Side-chain changes in a minibinder against a DUF2190 family protein

The target is a DUF2190 family protein from Actinomycetes, or possibly one domain of it.

Target sequence: MAIATASVFSHTDALVKIWNFAAPTPKGTLAVQNGVVGVSLTNTTGITARKVTEIGPYEISEPTEAGVGNDKATSIGQYAAGVAIDGTFTFRDIVSTGTTPVPTSTPQGTPVFLTAGGALTLVSTSNTRVGVVNYSATYQKAAGKLPIAIGL

Starting binder sequence: GKLDYEELKRLKRLLNRFLMKHGKLNAAQIAEVIDYVIKMREESVSKKTLRDLRDFMRRFLRDIEKVEDAEELKKVINEVIKQFEEELQ

Structure prediction before any mutation:
């Protein structure tokens, strides 16, 4: 079983936010924070130092060297990543029931869920909905893999 | 003065691609403020906001100066900076 990890792909129009994580978190991680589903587009980086600048309604934390831009609510010693909160991402190791990989016949729009252990499944019971299957015209179907429009 | 919102959308896309490839979180911060400017289009964004964003983008350009596969991004950032400077006159 693996933590749900996206193959980062094609979401140049995604709305991206900076999220803080309590621990180092790799690029492509599917996460749910405060009810919002997101996929990290970057590895996390440690928050060591910042200069805060206001731009419109935003407070931007600029790195002083190799640091991380976060809002001012973020404590030094946390880990920040850029996170897409919409878009379609391809995930692998998705199961239908038990350990059975999702079939290539999995229909468009099928809801997908995240277990407490971080795995993706089509089973809704006791799991968190994270999106729906969203094929593109060129998607090459394979068992256990699905393109998921997150947050739906 | 009118900003070219299609170019701002293009910049957002290029910044997201750059973020995904290089992991520079400042790209995400710029994209977020650009999105704010796009959303506020009819309500006008203050000149202070445009100046601050322009200055932030200039610093970002310096930070990515040596990144070889970012020529289109650098070009579009410069074009957007020129738009902002025209609005700030």

Nothing here is measured in the lab: every structure and every outcome is a computational prediction.

The first design carries R13Q+L25S and ranks far worse than the starting binder. In the starting complex, binder R13 on helix 1 rests against target T12, and L25 on helix 2 lies against target A80 and A81. The variant has no reliable predicted placement on the target. Serine offers little to a nonpolar alanine patch, but the two changes cannot be separated here.

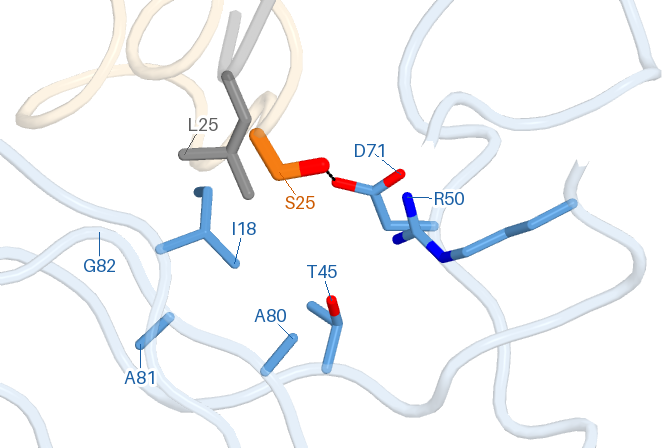
L25S near target I18, T45, A80 and A81, with the old side chain gray, the new one orange and target residues blue. The close-ups each come from a single predicted structure, whose polar contacts are dashed; a bond that most other predictions lack is treated as absent in the text.

With A28E, predicted affinity falls sharply. Binder A28, on helix 2, only grazes target V16 and I18, and the glutamate variant finds no dependable binding mode. A longer, charged side chain probably fits poorly beside these hydrophobic strand residues, so a light contact need not mean spare room.

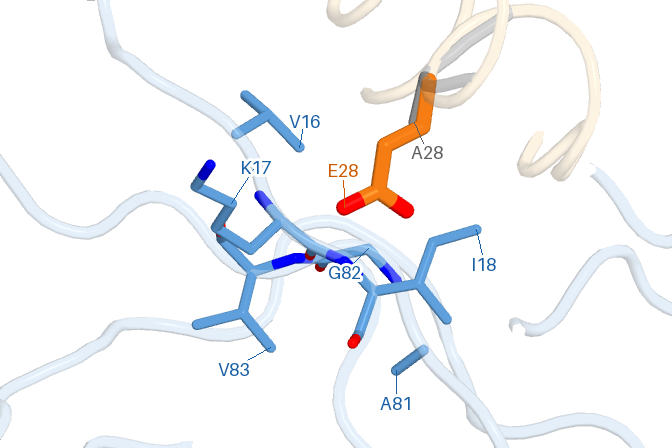
A28E, laid onto the earlier design's pose, beside target V16, K17 and I18.

N16R also scores far below the starting binder. On helix 1, N16 hydrogen bonds to the backbone of target T12 and A14 and leans against T12. With arginine, the complex becomes uncertain. Asparagine's short amide can both donate and accept hydrogen bonds, and the much longer arginine is unlikely to reproduce that geometry against the target loop.

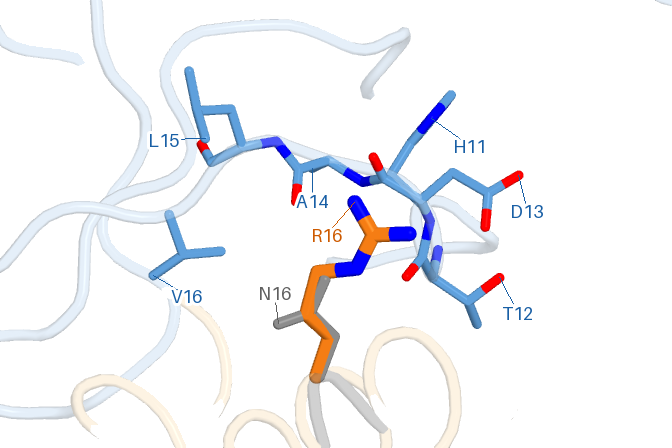
N16R, laid onto the earlier design's pose, near target T12, D13 and A14.

The combination N16R+D52N is a poorer predicted binder than the start. Besides replacing the hydrogen-bonding asparagine, it removes the charge from D52, a helix 3 residue that touches target I55. The drop is smaller than with N16R alone, but neither variant yields a trustworthy complex, so the contacts do not explain the difference.

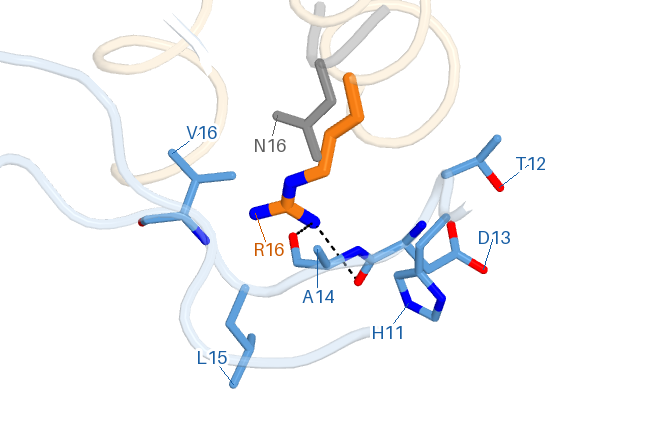
N16R near target H11, T12, A14 and V16.

L19F comes out far behind in the prediction. Binder L19, on helix 1, makes a hydrophobic contact with target L41, and the variant cannot be placed reliably. Since phenylalanine is also nonpolar, the likely problem is shape: its rigid ring may not fit the space that a branched leucine fills.

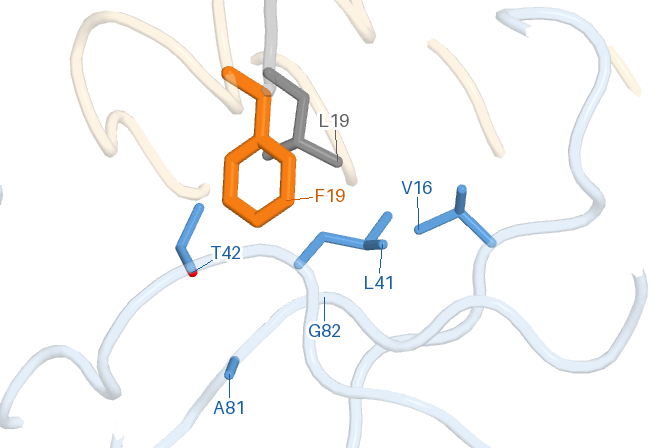
L19F beside target V16, L41 and A81.

The design with L25K+F56R+R59L ranks far worse. Previously, binder L25 covers target A80 and A81, while on helix 3 F56 lies across target I55, I60 and E62, and R59 forms a salt bridge with E62. The changes put charges at two hydrophobic contacts and remove the bridge's positive partner. Any of these could account for the lack of a well-defined complex.

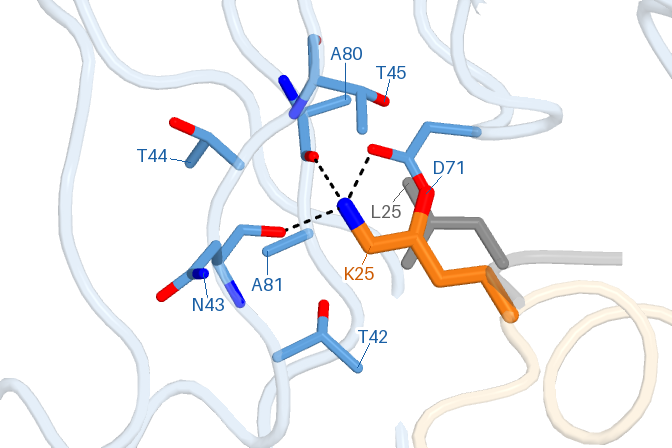
L25K near target T45, D71, A80 and A81.

L25N alone lowers predicted affinity by a large margin and leaves the binding mode unresolved. Asparagine is close to leucine in size but polar, which suggests that target A80 and A81 need a nonpolar partner. That reading also fits the earlier designs with serine or lysine here.

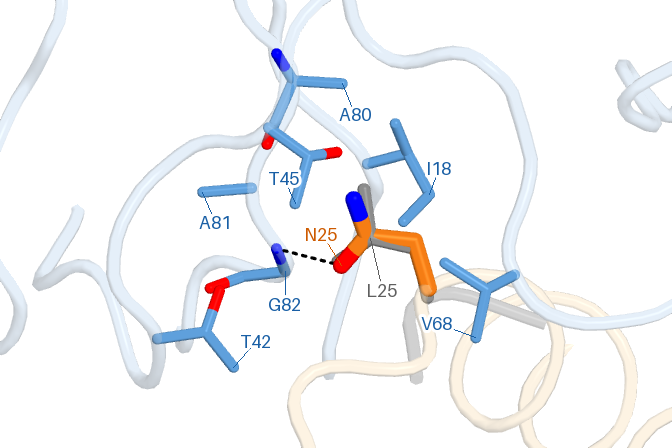
L25N among target I18, T45, A80 and A81.

E32Q+D35M+F56L scores about level with the starting binder. On helix 2, Q32 keeps the glutamate's contacts with target K17 and Y58 and adds a hydrogen bond to the backbone of target I18. M35 settles against target L15, which the aspartate only brushes, and L56 meets the same target residues as F56. Elsewhere, binder K48 gains a hydrogen bond to the target E54 backbone, while binder T49 loses touch with target I55 and G56. Gains and losses may cancel, and the changes are not kept.

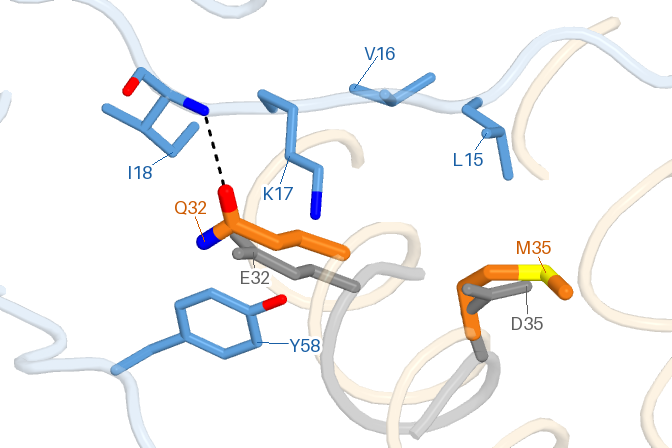
E32Q and D35M beside target L15, K17, I18 and Y58.

Predicted affinity falls with A28V+E32A+F56S. Valine adds bulk where binder A28 sits close to target V16 and I18. Alanine is too short to match the reach of E32 to target K17 and Y58, and serine gives up most of the surface that F56 presents to target I55 and I60. The predicted complex is too uncertain to show which matters most.

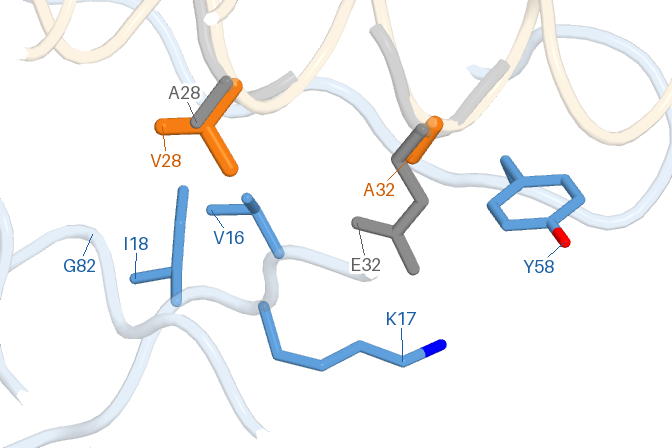
A28V and E32A near target V16, K17, I18 and Y58.

N16W+V33I+F56N ranks worse than the start, again without a reliable placement. Tryptophan replaces the amide that bonds to the target T12 and A14 backbone, isoleucine enlarges the helix 2 residue touching target I55 and Y58, and asparagine puts a polar group against target I55 and I60. The changes at 16 and 56 are the more drastic, though none is tested alone.

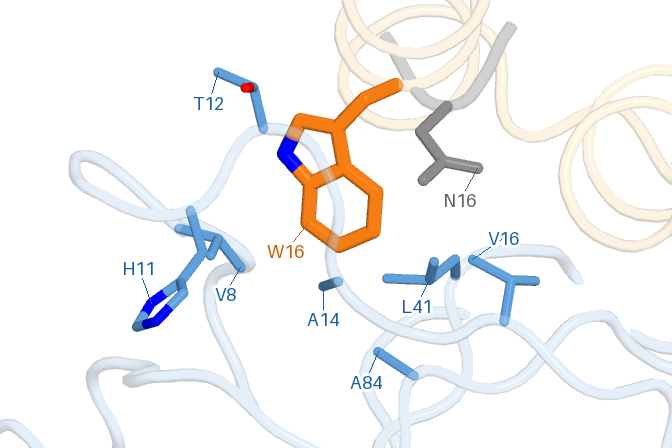
N16W near target H11, T12, A14 and V16.

R13K leaves predicted affinity essentially unchanged and is not carried forward. Lysine rests against target T12 as arginine does, although binder T49 loses its contact with target I55. Either long, positively charged side chain appears adequate here.

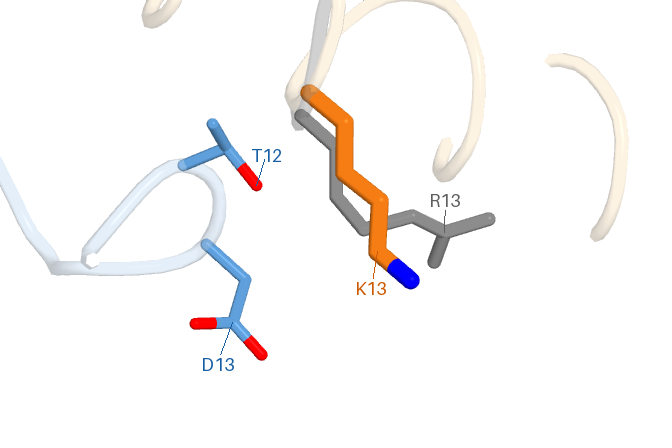
R13K beside target T12 and D13.

R13H+M20A+K48N comes out behind in the prediction. In the starting complex, binder R13 touches target T12, the backbone of M20 on helix 1 hydrogen bonds to target K27, and K48 on helix 3 just reaches target E54. Alanine could in principle keep a backbone bond, so lost side-chain bulk may matter. With three residues shortened and no clear binding mode, the cause remains open.

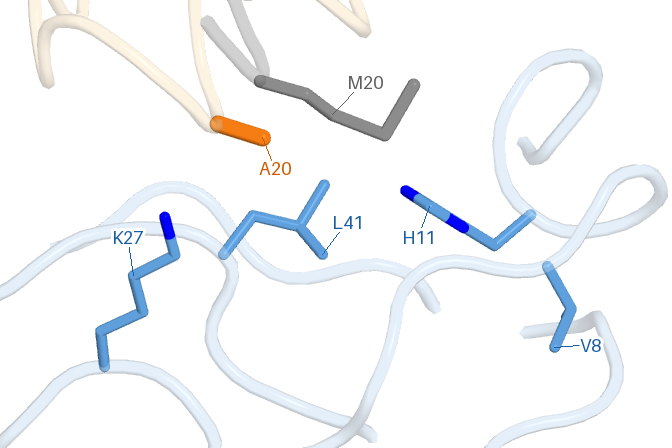
M20A near target V8, H11, K27 and L41.

E32I+Y36M is a poorer predicted binder, and its position on the target is uncertain. On helix 2, E32 originally lies along target K17 and Y58, and Y36 sits against target P57 and Y58. Isoleucine removes the negative charge near the lysine, and methionine removes a flat ring suited to proline and tyrosine. Either loss could contribute.

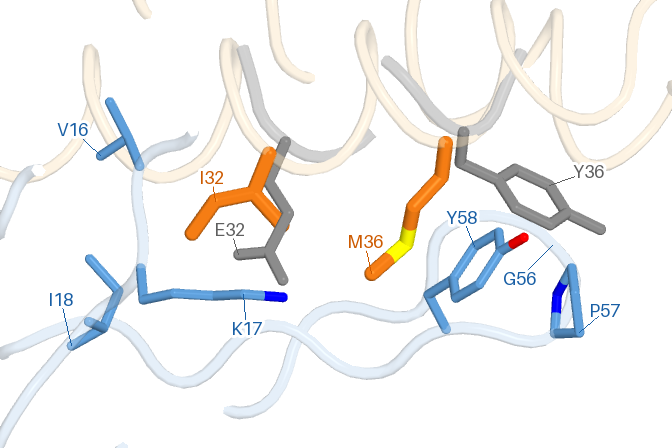
E32I and Y36M near target K17, P57 and Y58.

With E32S+Y36W, predicted affinity rises, and this becomes the best design so far. W36 retains the tyrosine's contacts with target P57 and Y58 and extends to target G56, which binder T49 no longer touches. S32 gives up target K17 and Y58 but hydrogen bonds to the backbone of target V16, as binder D35 now does too. The broader ring plausibly covers the target loop better, although this design alone cannot assign the gain.

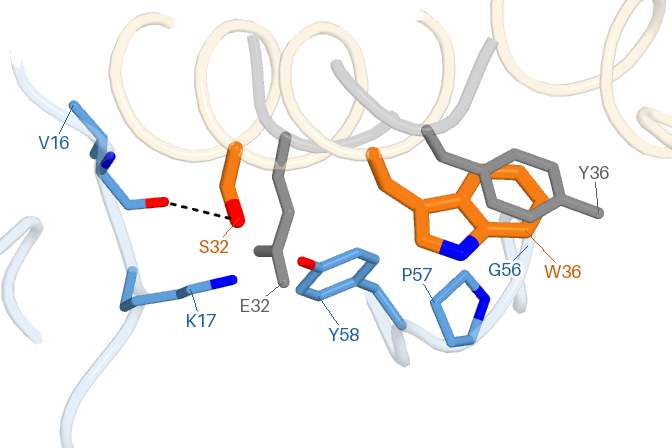
Y36W and E32S beside target V16, K17, G56, P57 and Y58.

S32E, made on that background, scores above it and takes over as the best design so far. The restored glutamate trades serine's bond to target V16 for contacts with target K17 and Y58 and a hydrogen bond to the target I18 backbone. Its length, and perhaps its charge, seem to suit this spot. The binder now differs from the start only by Y36W, which isolates the tryptophan as beneficial and shows that the serine was a cost.

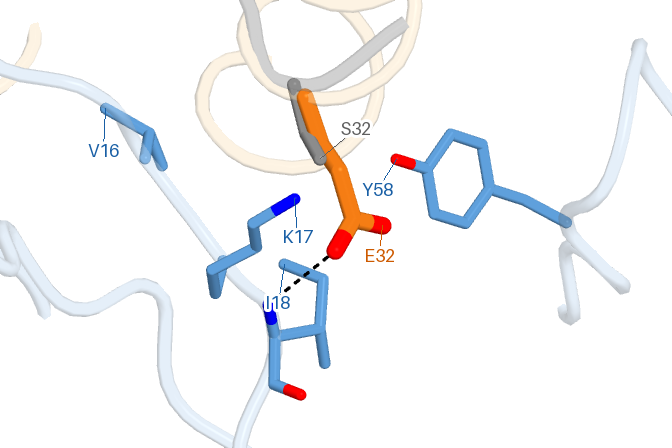
S32E beside target V16, K17, I18 and Y58.

K12M+L19A+H22Y ranks far worse than the best design so far. All three changes lie on helix 1, where K12 hydrogen bonds to the backbone of target A14, L19 meets target L41, and H22 skims target K27. Methionine lacks lysine's amino group, and alanine probably leaves a gap beside L41. Together with L19F, this hints that position 19 is sensitive to size, but the variant gives no dependable complex in which to check.

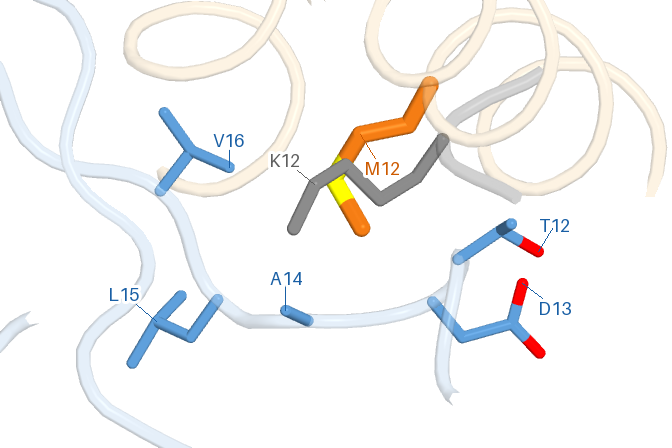
K12M near target T12, D13, A14 and L15.

K24D+L25F+K75R comes out ahead in the prediction, and all three changes are kept. In the preceding best design, binder L25 touches target T45, A80 and A81; F25 keeps these and also reaches target I18. Loop residue 24 only brushes target T42 as either lysine or aspartate, and residue 75 on helix 4 has no steady target contact in either form. Fuller coverage of the nonpolar patch by phenylalanine is the likeliest explanation, though no variant isolates it.

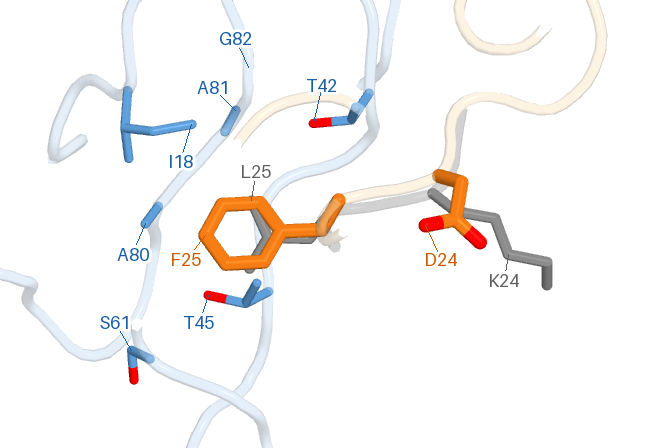
L25F and K24D near target I18, T42, T45, A80 and A81.

R17H+K21Y ranks about the same as the best design so far and is not adopted. Binder R17, by now only grazing target T12, gives way to a histidine with no steady contact, and Y21 skims target K27 just as the lysine does. Both positions appear peripheral to the interface.

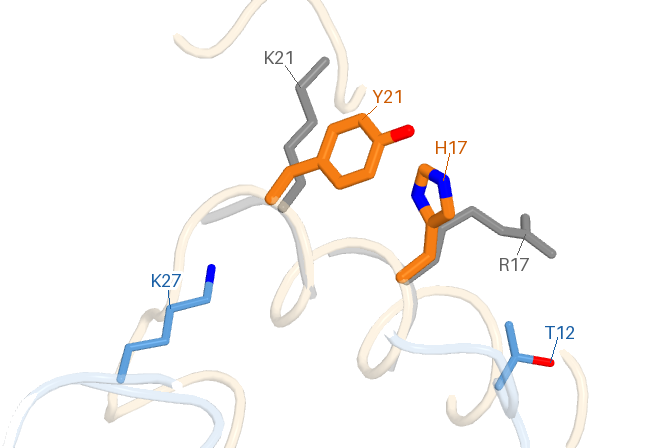
K21Y and R17H near target T12 and K27.

The best design overall carries K24D+L25F+Y36W+K75R. It ranks far better than the starting binder, and its interface is predicted with confidence.

Final binder sequence: GKLDYEELKRLKRLLNRFLMKHGDFNAAQIAEVIDWVIKMREESVSKKTLRDLRDFMRRFLRDIEKVEDAEELKRVINEVIKQFEEELQ

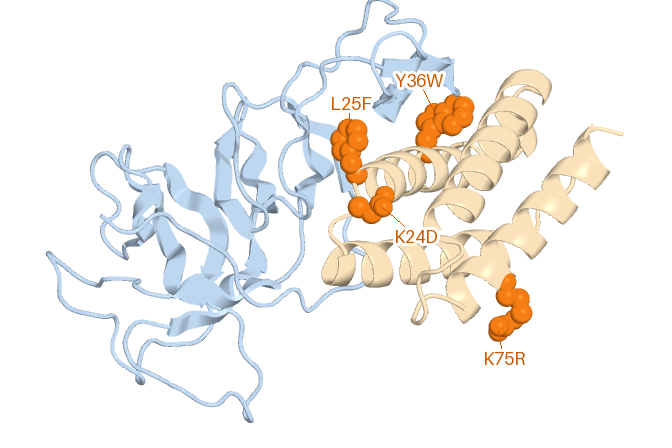
The final complex, with the target pale blue, the binder pale orange and the side chains that differ from the start as orange spheres.

For this target, the predictions favor large nonpolar side chains at both ends of the contact stretch of binder helix 2. Tryptophan at 36, against target G56, P57 and Y58, is the best-supported gain. Position 25 needs a hydrophobic residue over target A80 and A81, with phenylalanine probably better than leucine. Between them, the favored residues are a small alanine at 28 and a long glutamate at 32, along target K17 and Y58. Binder Q29, never varied, touches target I18 and I60 and bonds to the S61 backbone.

On helix 1, the predictions favor asparagine at 16 for the target T12 and A14 backbone, and leucine at 19 for target V16 and L41. On helix 3, they point to phenylalanine or possibly leucine at 56 against target I55 and I60, with R59 paired to target E62, though the evidence there comes only from combined changes. The clearest things to avoid are a polar residue at 25, glutamate at 28, arginine at 16 and phenylalanine at 19. Polar replacements at 56 also appear only in poorer predicted binders, whereas positions 17 and 21 seem to allow more freedom.